The target is a 6-phosphogluconate dehydrogenase NADP-binding domain-containing protein from Pseudomonadota.

Target sequence: MPRVAFIGLGRMGHGMAGRYLDAGFTVTLWNRSKAKAEDLIARGATWATSPEDAAIDADAVVTMVADDGASRAVWLGPKGAAKTAKAGTIAIECSTVSYDHVREMGRELNARGLIYVDCP

Starting minibinder sequence: SLLIEVHSINIKVDGDEALITVRVTIPPGMRARIFIQVRLSDGSEYDVLLEVNSRGEARARSEDAEVLSVERDPNDPNTFIIRLRKRLHRGGQ

Predicted starting complex, target first:
């Protein structure tokens, strides 16, 4: 089964991560607040200490965070997922972000060998 | 499947244009904007943002780019083969 790193557990993110679990994906979670992940962990998801840790061995990394700044932080920040996501990994941005952000992130993540897809 | 999957992005540069072929799976009810970069041997870079939905409706959101065709994979109704053209330095002299 595909291994999915899921970053961001607001209301929509929590629901999406649950659907991945129901479909039998191996799901690794990160969220700024671990409390929002507890029920998903009880259902078999693995908790990660950072986006960087979550991206280890992931086939896809999915982000659903609040805005452009949060997106940049979880991808390219000091413990960002881009540090560990393998070349060829699909980076799926489900956050509500600006068009300029998508282009900027696309350039930076493509330079690291990731495929960047915005899923509005 | 619940995941958007980009199976391949093939880029052929011929003079002042790039012909791009994308094979992608879009789960029902989803849409994607796929970031594609054309990198030339002289170091110049061009961006294409390809939008596609689960019905196979596709368009390019980049200057001097257009979708030429969309085909459905006969073995997977959620997988599309999209061909597009990006003009390189179209306005440059």

Every structure and binding effect described here is a computational prediction, not a measurement.

Would L3M+Q37L hurt how the starting binder sticks to the target? No, it is predicted to help. In a binder loop, Met3 keeps leucine's contacts with target Tyr20, Ala60 and Ile92, trades Phe25 for Val4, and adds a backbone hydrogen bond to Tyr20. Its flexible chain may suit this hydrophobic patch. Where binder Gln37 only grazed target Arg107 and Asn110, Leu37 rests against Arg107, which also gains a salt bridge from binder Glu45. Either mutation could be responsible. This mutant becomes the template, the best design so far, on which new mutants are built.

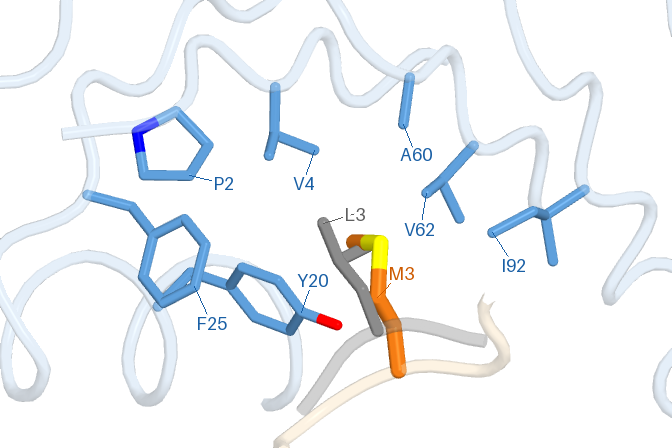
L3M near target Val4, Tyr20, Phe25 and Ile92, with the old side chain gray, the new one orange and target residues blue. Throughout, dashed lines are the polar contacts of just the one model drawn; only those that persist from model to model count as bonds in the text.

Does I34L+R61Q give the target a stronger partner than the template? No, a far weaker one is predicted. In the template, binder Ile34 lies against target Val117, and Arg61 makes a backbone hydrogen bond to target Tyr99. The mutant has no reliable modelled placement. Isoleucine's branching may support its strand better than leucine's, but the mutations cannot be judged separately.

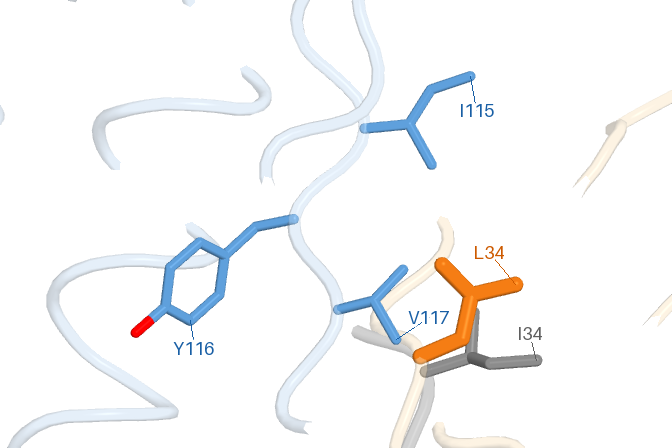
I34L beside target Ile115, Tyr116 and Val117.

Is it true that F35V+R39F+D47E binds more poorly than the template? Yes, far more poorly in the prediction, with no trustworthy arrangement. Binder Phe35 normally lies across the target helix at Arg103, Gly106, Arg107 and Asn110, and also contacts Tyr116, pairing with its backbone. Binder Asp47 forms salt bridges with target Arg103 and Arg107, while binder Arg39 has no lasting contact. Valine probably covers too little of the ring's site, though the other mutations may contribute.

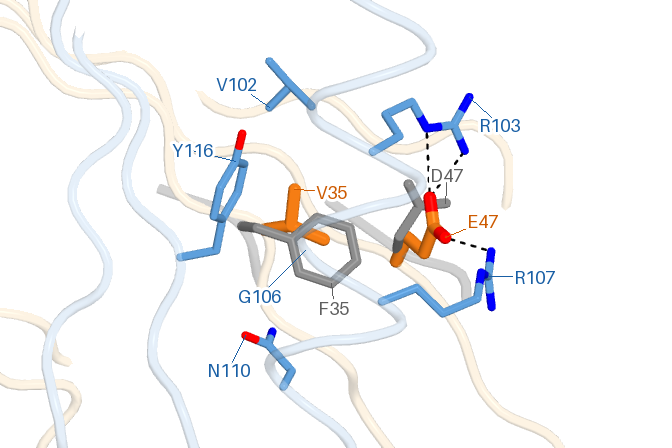
F35V and D47E near target Arg103, Arg107, Asn110 and Tyr116.

By the best estimate, does R39F+E45A strengthen, weaken or preserve binding? It weakens it greatly, by this estimate, leaving the binder's position uncertain. Ala45 cannot make the salt bridge that binder Glu45 forms with target Arg107. Phenylalanine at binder position 39 replaces a charge with a greasy ring, so the missing bridge is only one possible cause.

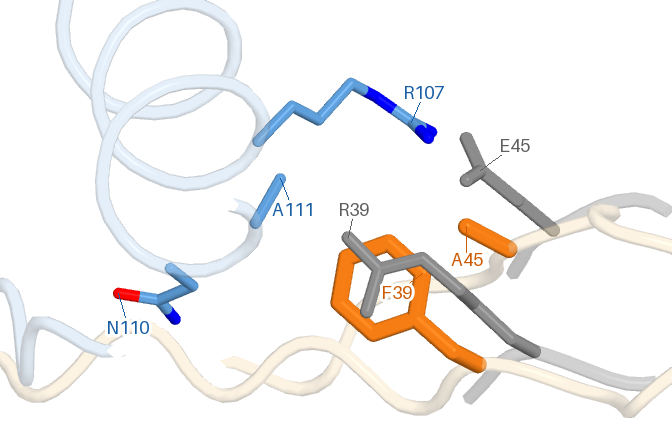
R39F and E45A near target Arg107, Asn110 and Ala111.

Does R33Q+L49Y+S62A improve complementarity at the interface? No, predicted binding worsens sharply. Binder Gln33 keeps the backbone hydrogen bond to target Asp118 but loses arginine's salt bridge and packing there. Binder Tyr49 touches target Tyr99 but not Val102, which leucine also reached, and Ala62 gives up serine's faint contact with Tyr99. Binder Phe35 loses packing against target Arg103, as do Leu37 and Asp47 against Arg107, suggesting a general loosening along the helix.

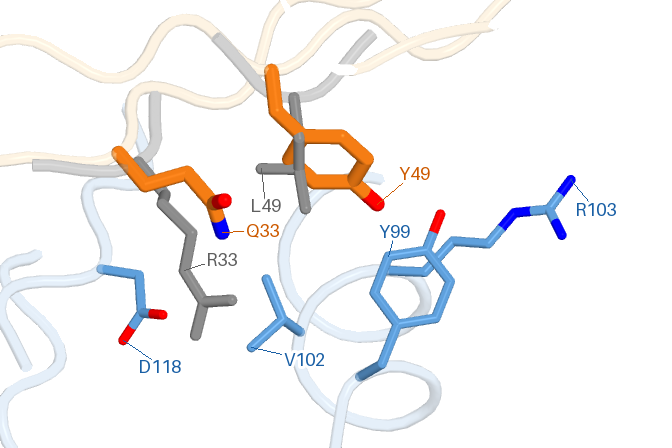
R33Q and L49Y near target Tyr99, Val102 and Asp118.

Is M3I+I34F going to bind the target worse? Yes, worse, according to the model. Of methionine's target partners, binder Ile3 retains only Ile92, perhaps because branching near the backbone shortens its reach. Binder Phe34 still meets target Val117, but nearby packing disappears: binder Arg31 with target Pro120, Phe35 with Tyr116, and Leu37 with Arg107. The larger ring may share the blame.

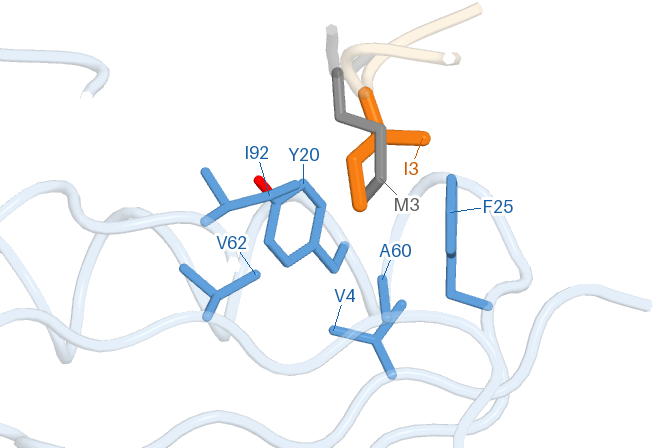
M3I among target Val4, Tyr20, Ala60 and Ile92.

Would L37F+L49F hurt the binder's hold on the target? Yes, it is predicted to hurt badly. Binder Phe37 still lies against target Arg107, and Phe49 adds target Arg103 to leucine's contacts with Tyr99 and Val102. However, binder Phe35 no longer packs against target Tyr116, nor Asp47 against Arg107. The added bulk may unsettle these neighbours, although the contacts only partly explain so large a drop.

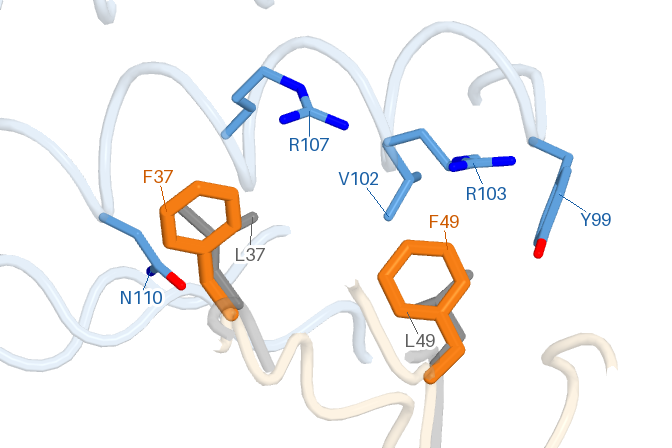
L37F and L49F near target Tyr99, Val102, Arg103 and Arg107.

Does A32Y+D47W make a stronger partner than the template? No, a much weaker one is expected, and no dependable complex emerges. Binder Ala32 only skims target Val117 and Asp118, and there may be little room for tyrosine. Tryptophan at binder position 47 lacks the negative charge that pairs with target Arg103 and Arg107. Either change could be costly.

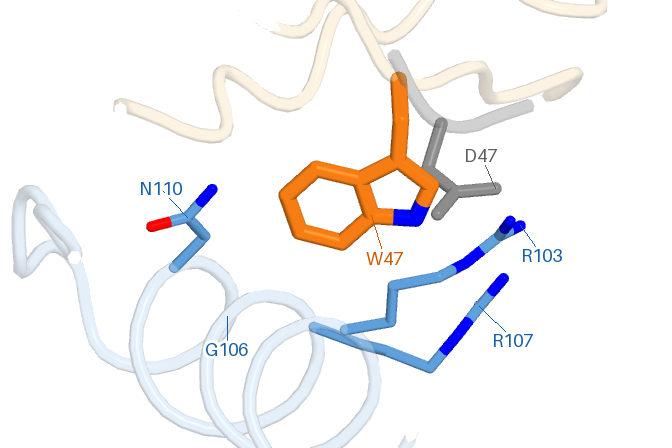
D47W facing target Arg103 and Arg107.

Would a colleague be right that A32P+L49I binds more poorly? No, predicted binding is comparable. Binder Pro32, like alanine, only brushes the target around Val117 and Asp118. Binder Ile49 keeps target Tyr99 but lets go of Val102. Meanwhile binder Met30 gains packing on target Cys119, and Arg31 loses it on Pro120. These shifts may cancel out, and the template stays.

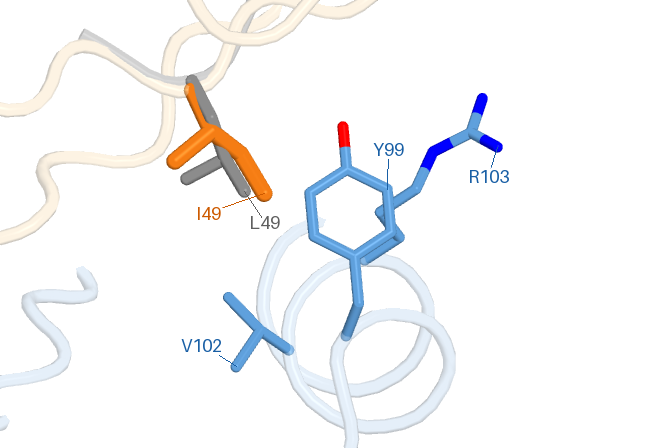
L49I beside target Tyr99 and Val102.

Is E17R+I26L likely to strengthen, weaken or preserve binding? It strengthens it, by this estimate. Neither binder position, 17 in a strand or 26 in a loop, holds a steady target contact before or after. Binder Ile4 shifts its packing from target Cys119 to Ile92, and binder Arg31 loosens from target Pro120. These changes do not clearly explain the gain, which may come through the binder's own fold. This mutant becomes the template.

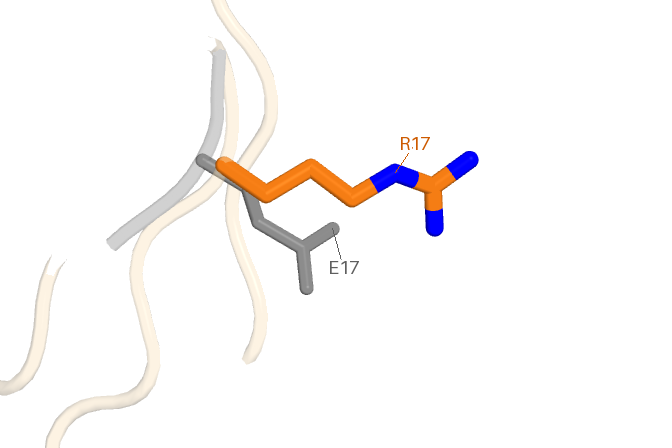
E17R, with no target residue close enough to draw.

Does E45S+H89R make the interface fit better? No, computed binding is far worse, and the docking is unreliable. Serine is short and neutral, so it cannot replace binder Glu45's salt bridge to target Arg107. Binder His89, in a loop, has no regular target contact to lose. Together with the mutant containing E45A, this suggests that the acid matters, though neither isolates it.

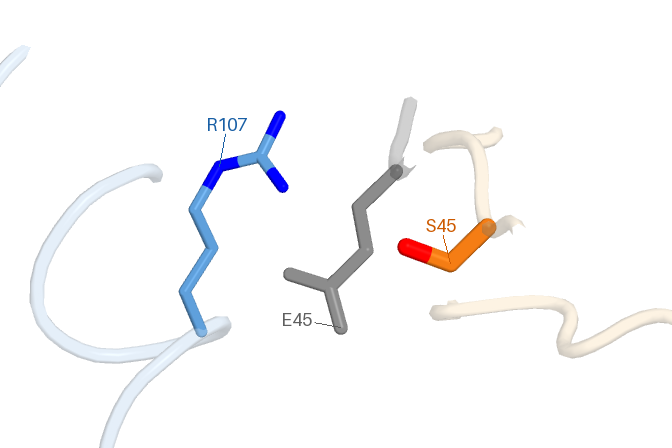
E45S near target Arg107.

Will R31G+L37R bind the target worse? Yes, far worse, as modelled. Binder Arg31 lightly touches target Asp118, Cys119 and Pro120, whereas glycine only grazes Cys119. Binder Arg37 settles against target Asn110 instead of Arg107, perhaps repelled by the like charge. The binder shifts: Phe35 loses packing on target Arg107 and Asn110, and Met3 leaves target Ile92. New contacts, including binder Arg33 with target Tyr99 and Phe35 with Val102, apparently do not compensate.

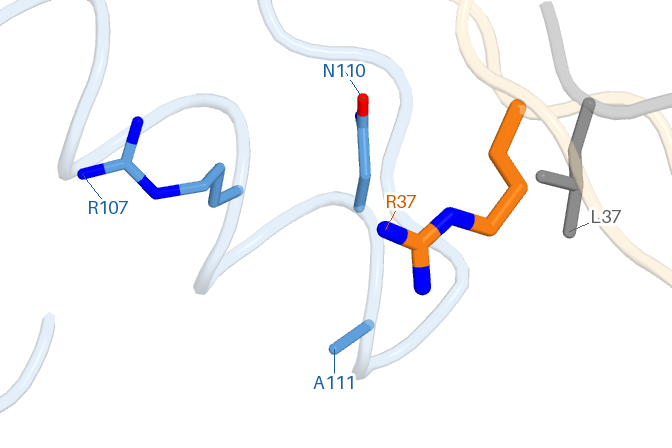
L37R near target Arg107 and Asn110, with the old binder laid onto the new pose.

Would V6M+A32N harm binding? Yes, it is predicted to do severe harm, with no convincing placement left. Binder Val6 sits on a strand against target Ile90 and Ile115, where methionine may be too long. Asn32 puts a polar group where binder Ala32 skims target Val117, Asp118 and Cys119. Which matters more is unresolved.

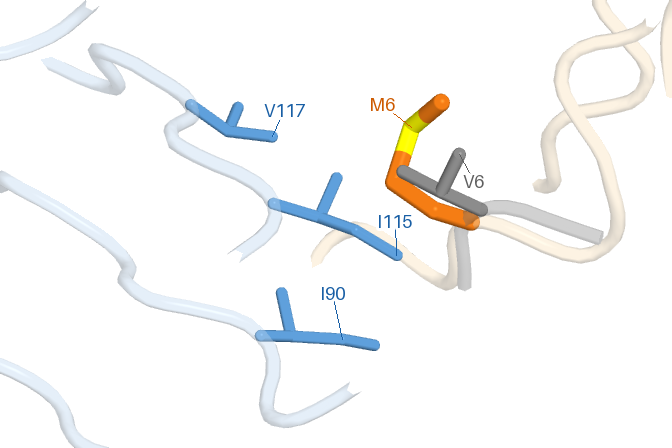
V6M beside target Ile90, Ile115 and Val117.

Does F35L+D47E offer the target a stronger partner? No, the model gives a far weaker one. Binder Leu35 still covers target Arg103, Gly106 and Arg107, but loses the packing and backbone pairing with Tyr116, and exchanges packing on Asn110 for a backbone hydrogen bond. Binder Glu47 keeps the salt bridges to target Arg103 and Arg107, though not the packing on Arg107. Binder Leu49 also leaves target Val102, and Ile4 slips from Ile92 back to Cys119. The missing ring is the likelier cause, but both mutants that remove it also carry D47E.

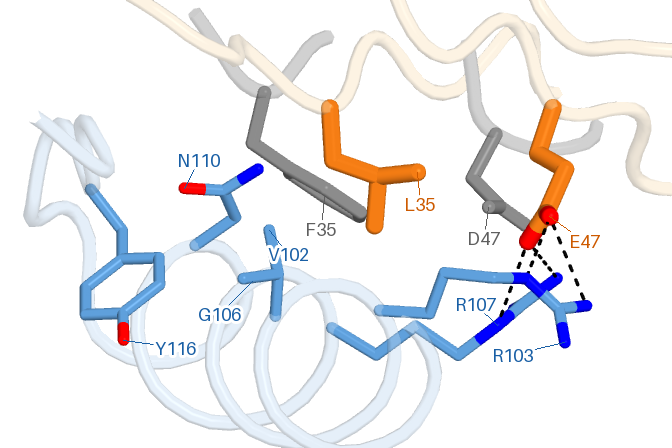
F35L and D47E near target Arg103, Arg107, Asn110 and Tyr116.

Is it true that N10D+T21R+S41A binds more poorly than the template? No, it is predicted to bind more strongly. Binder positions 10 and 21 lie in strands and 41 in a loop, all without steady target contacts in either version. The contacts offer no explanation, though an effect on the binder's fold or surface charges is possible. This mutant becomes the template.

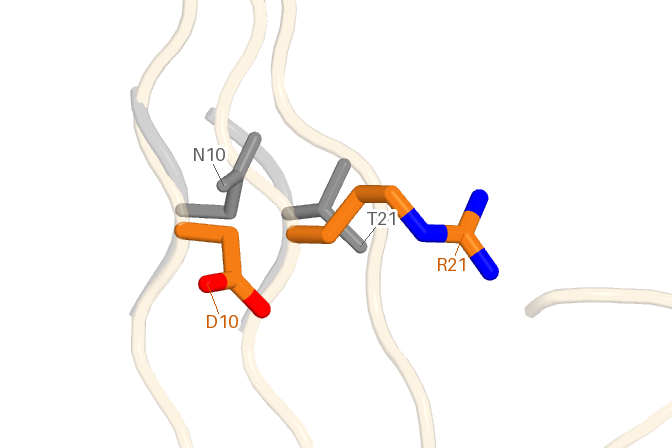
N10D and T21R, with no target residue close enough to draw.

Should R31W+R33H strengthen, weaken or preserve binding? It preserves it, by this estimate. Binder Trp31, like arginine, only brushes target Asp118, Cys119 and Pro120. Binder His33 keeps the backbone pairing and packing with Asp118, replaces the salt bridge with a hydrogen bond, and adds packing on Pro120. A positive charge therefore seems dispensable here when other contacts stand in. The template stays.

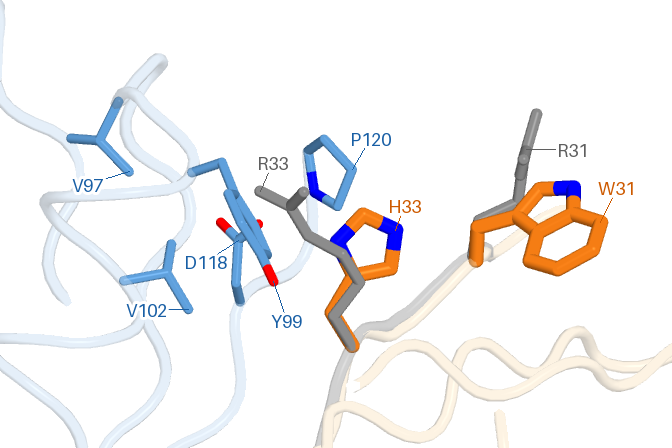
R31W and R33H near target Asp118 and Pro120.

The best design overall is this template, carrying L3M+N10D+E17R+T21R+I26L+Q37L+S41A. It is predicted to bind far better than the starting binder, with a confidently modelled interface.

Final sequence: SLMIEVHSIDIKVDGDRALIRVRVTLPPGMRARIFILVRLADGSEYDVLLEVNSRGEARARSEDAEVLSVERDPNDPNTFIIRLRKRLHRGGQ

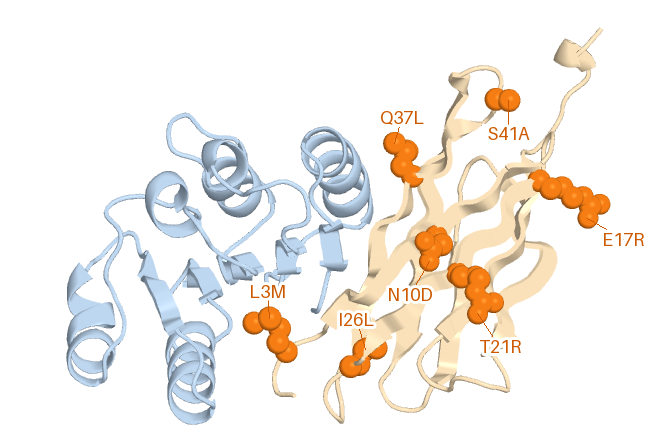
The final complex, with the target pale blue, the binder pale orange and side chains that differ from the start as orange spheres.

The predictions favor a binder strand paired with the target's strand, through backbone hydrogen bonds from binder position 33 to Asp118 and from 35 to Tyr116. They favor arginine or histidine at 33, isoleucine at 34 against target Val117, and phenylalanine at 35 spanning the helix and Tyr116. Hydrophobic binder residues cover the adjoining surface: Leu2 on target Arg19, Tyr20 and Ala23, Met3 among Val4, Tyr20, Phe25, Ala60 and Ile92, Ile4 on Ile92 and Val117, and Val6 on Ile90 and Ile115.

Target Arg103 and Arg107 appear to want acids, supplied by binder Glu45, Asp47 and, in the final model, Asp64. Target Tyr99 is met by binder Arg61, Glu63 and a medium aliphatic side chain at 49.

The predictions argue against shrinking binder Phe35, removing the acids at 45 or 47, placing aromatic rings at 37 or 49, or putting a positive charge at 37. Each of these comes with other mutations, so the warnings apply most firmly to the combinations tried.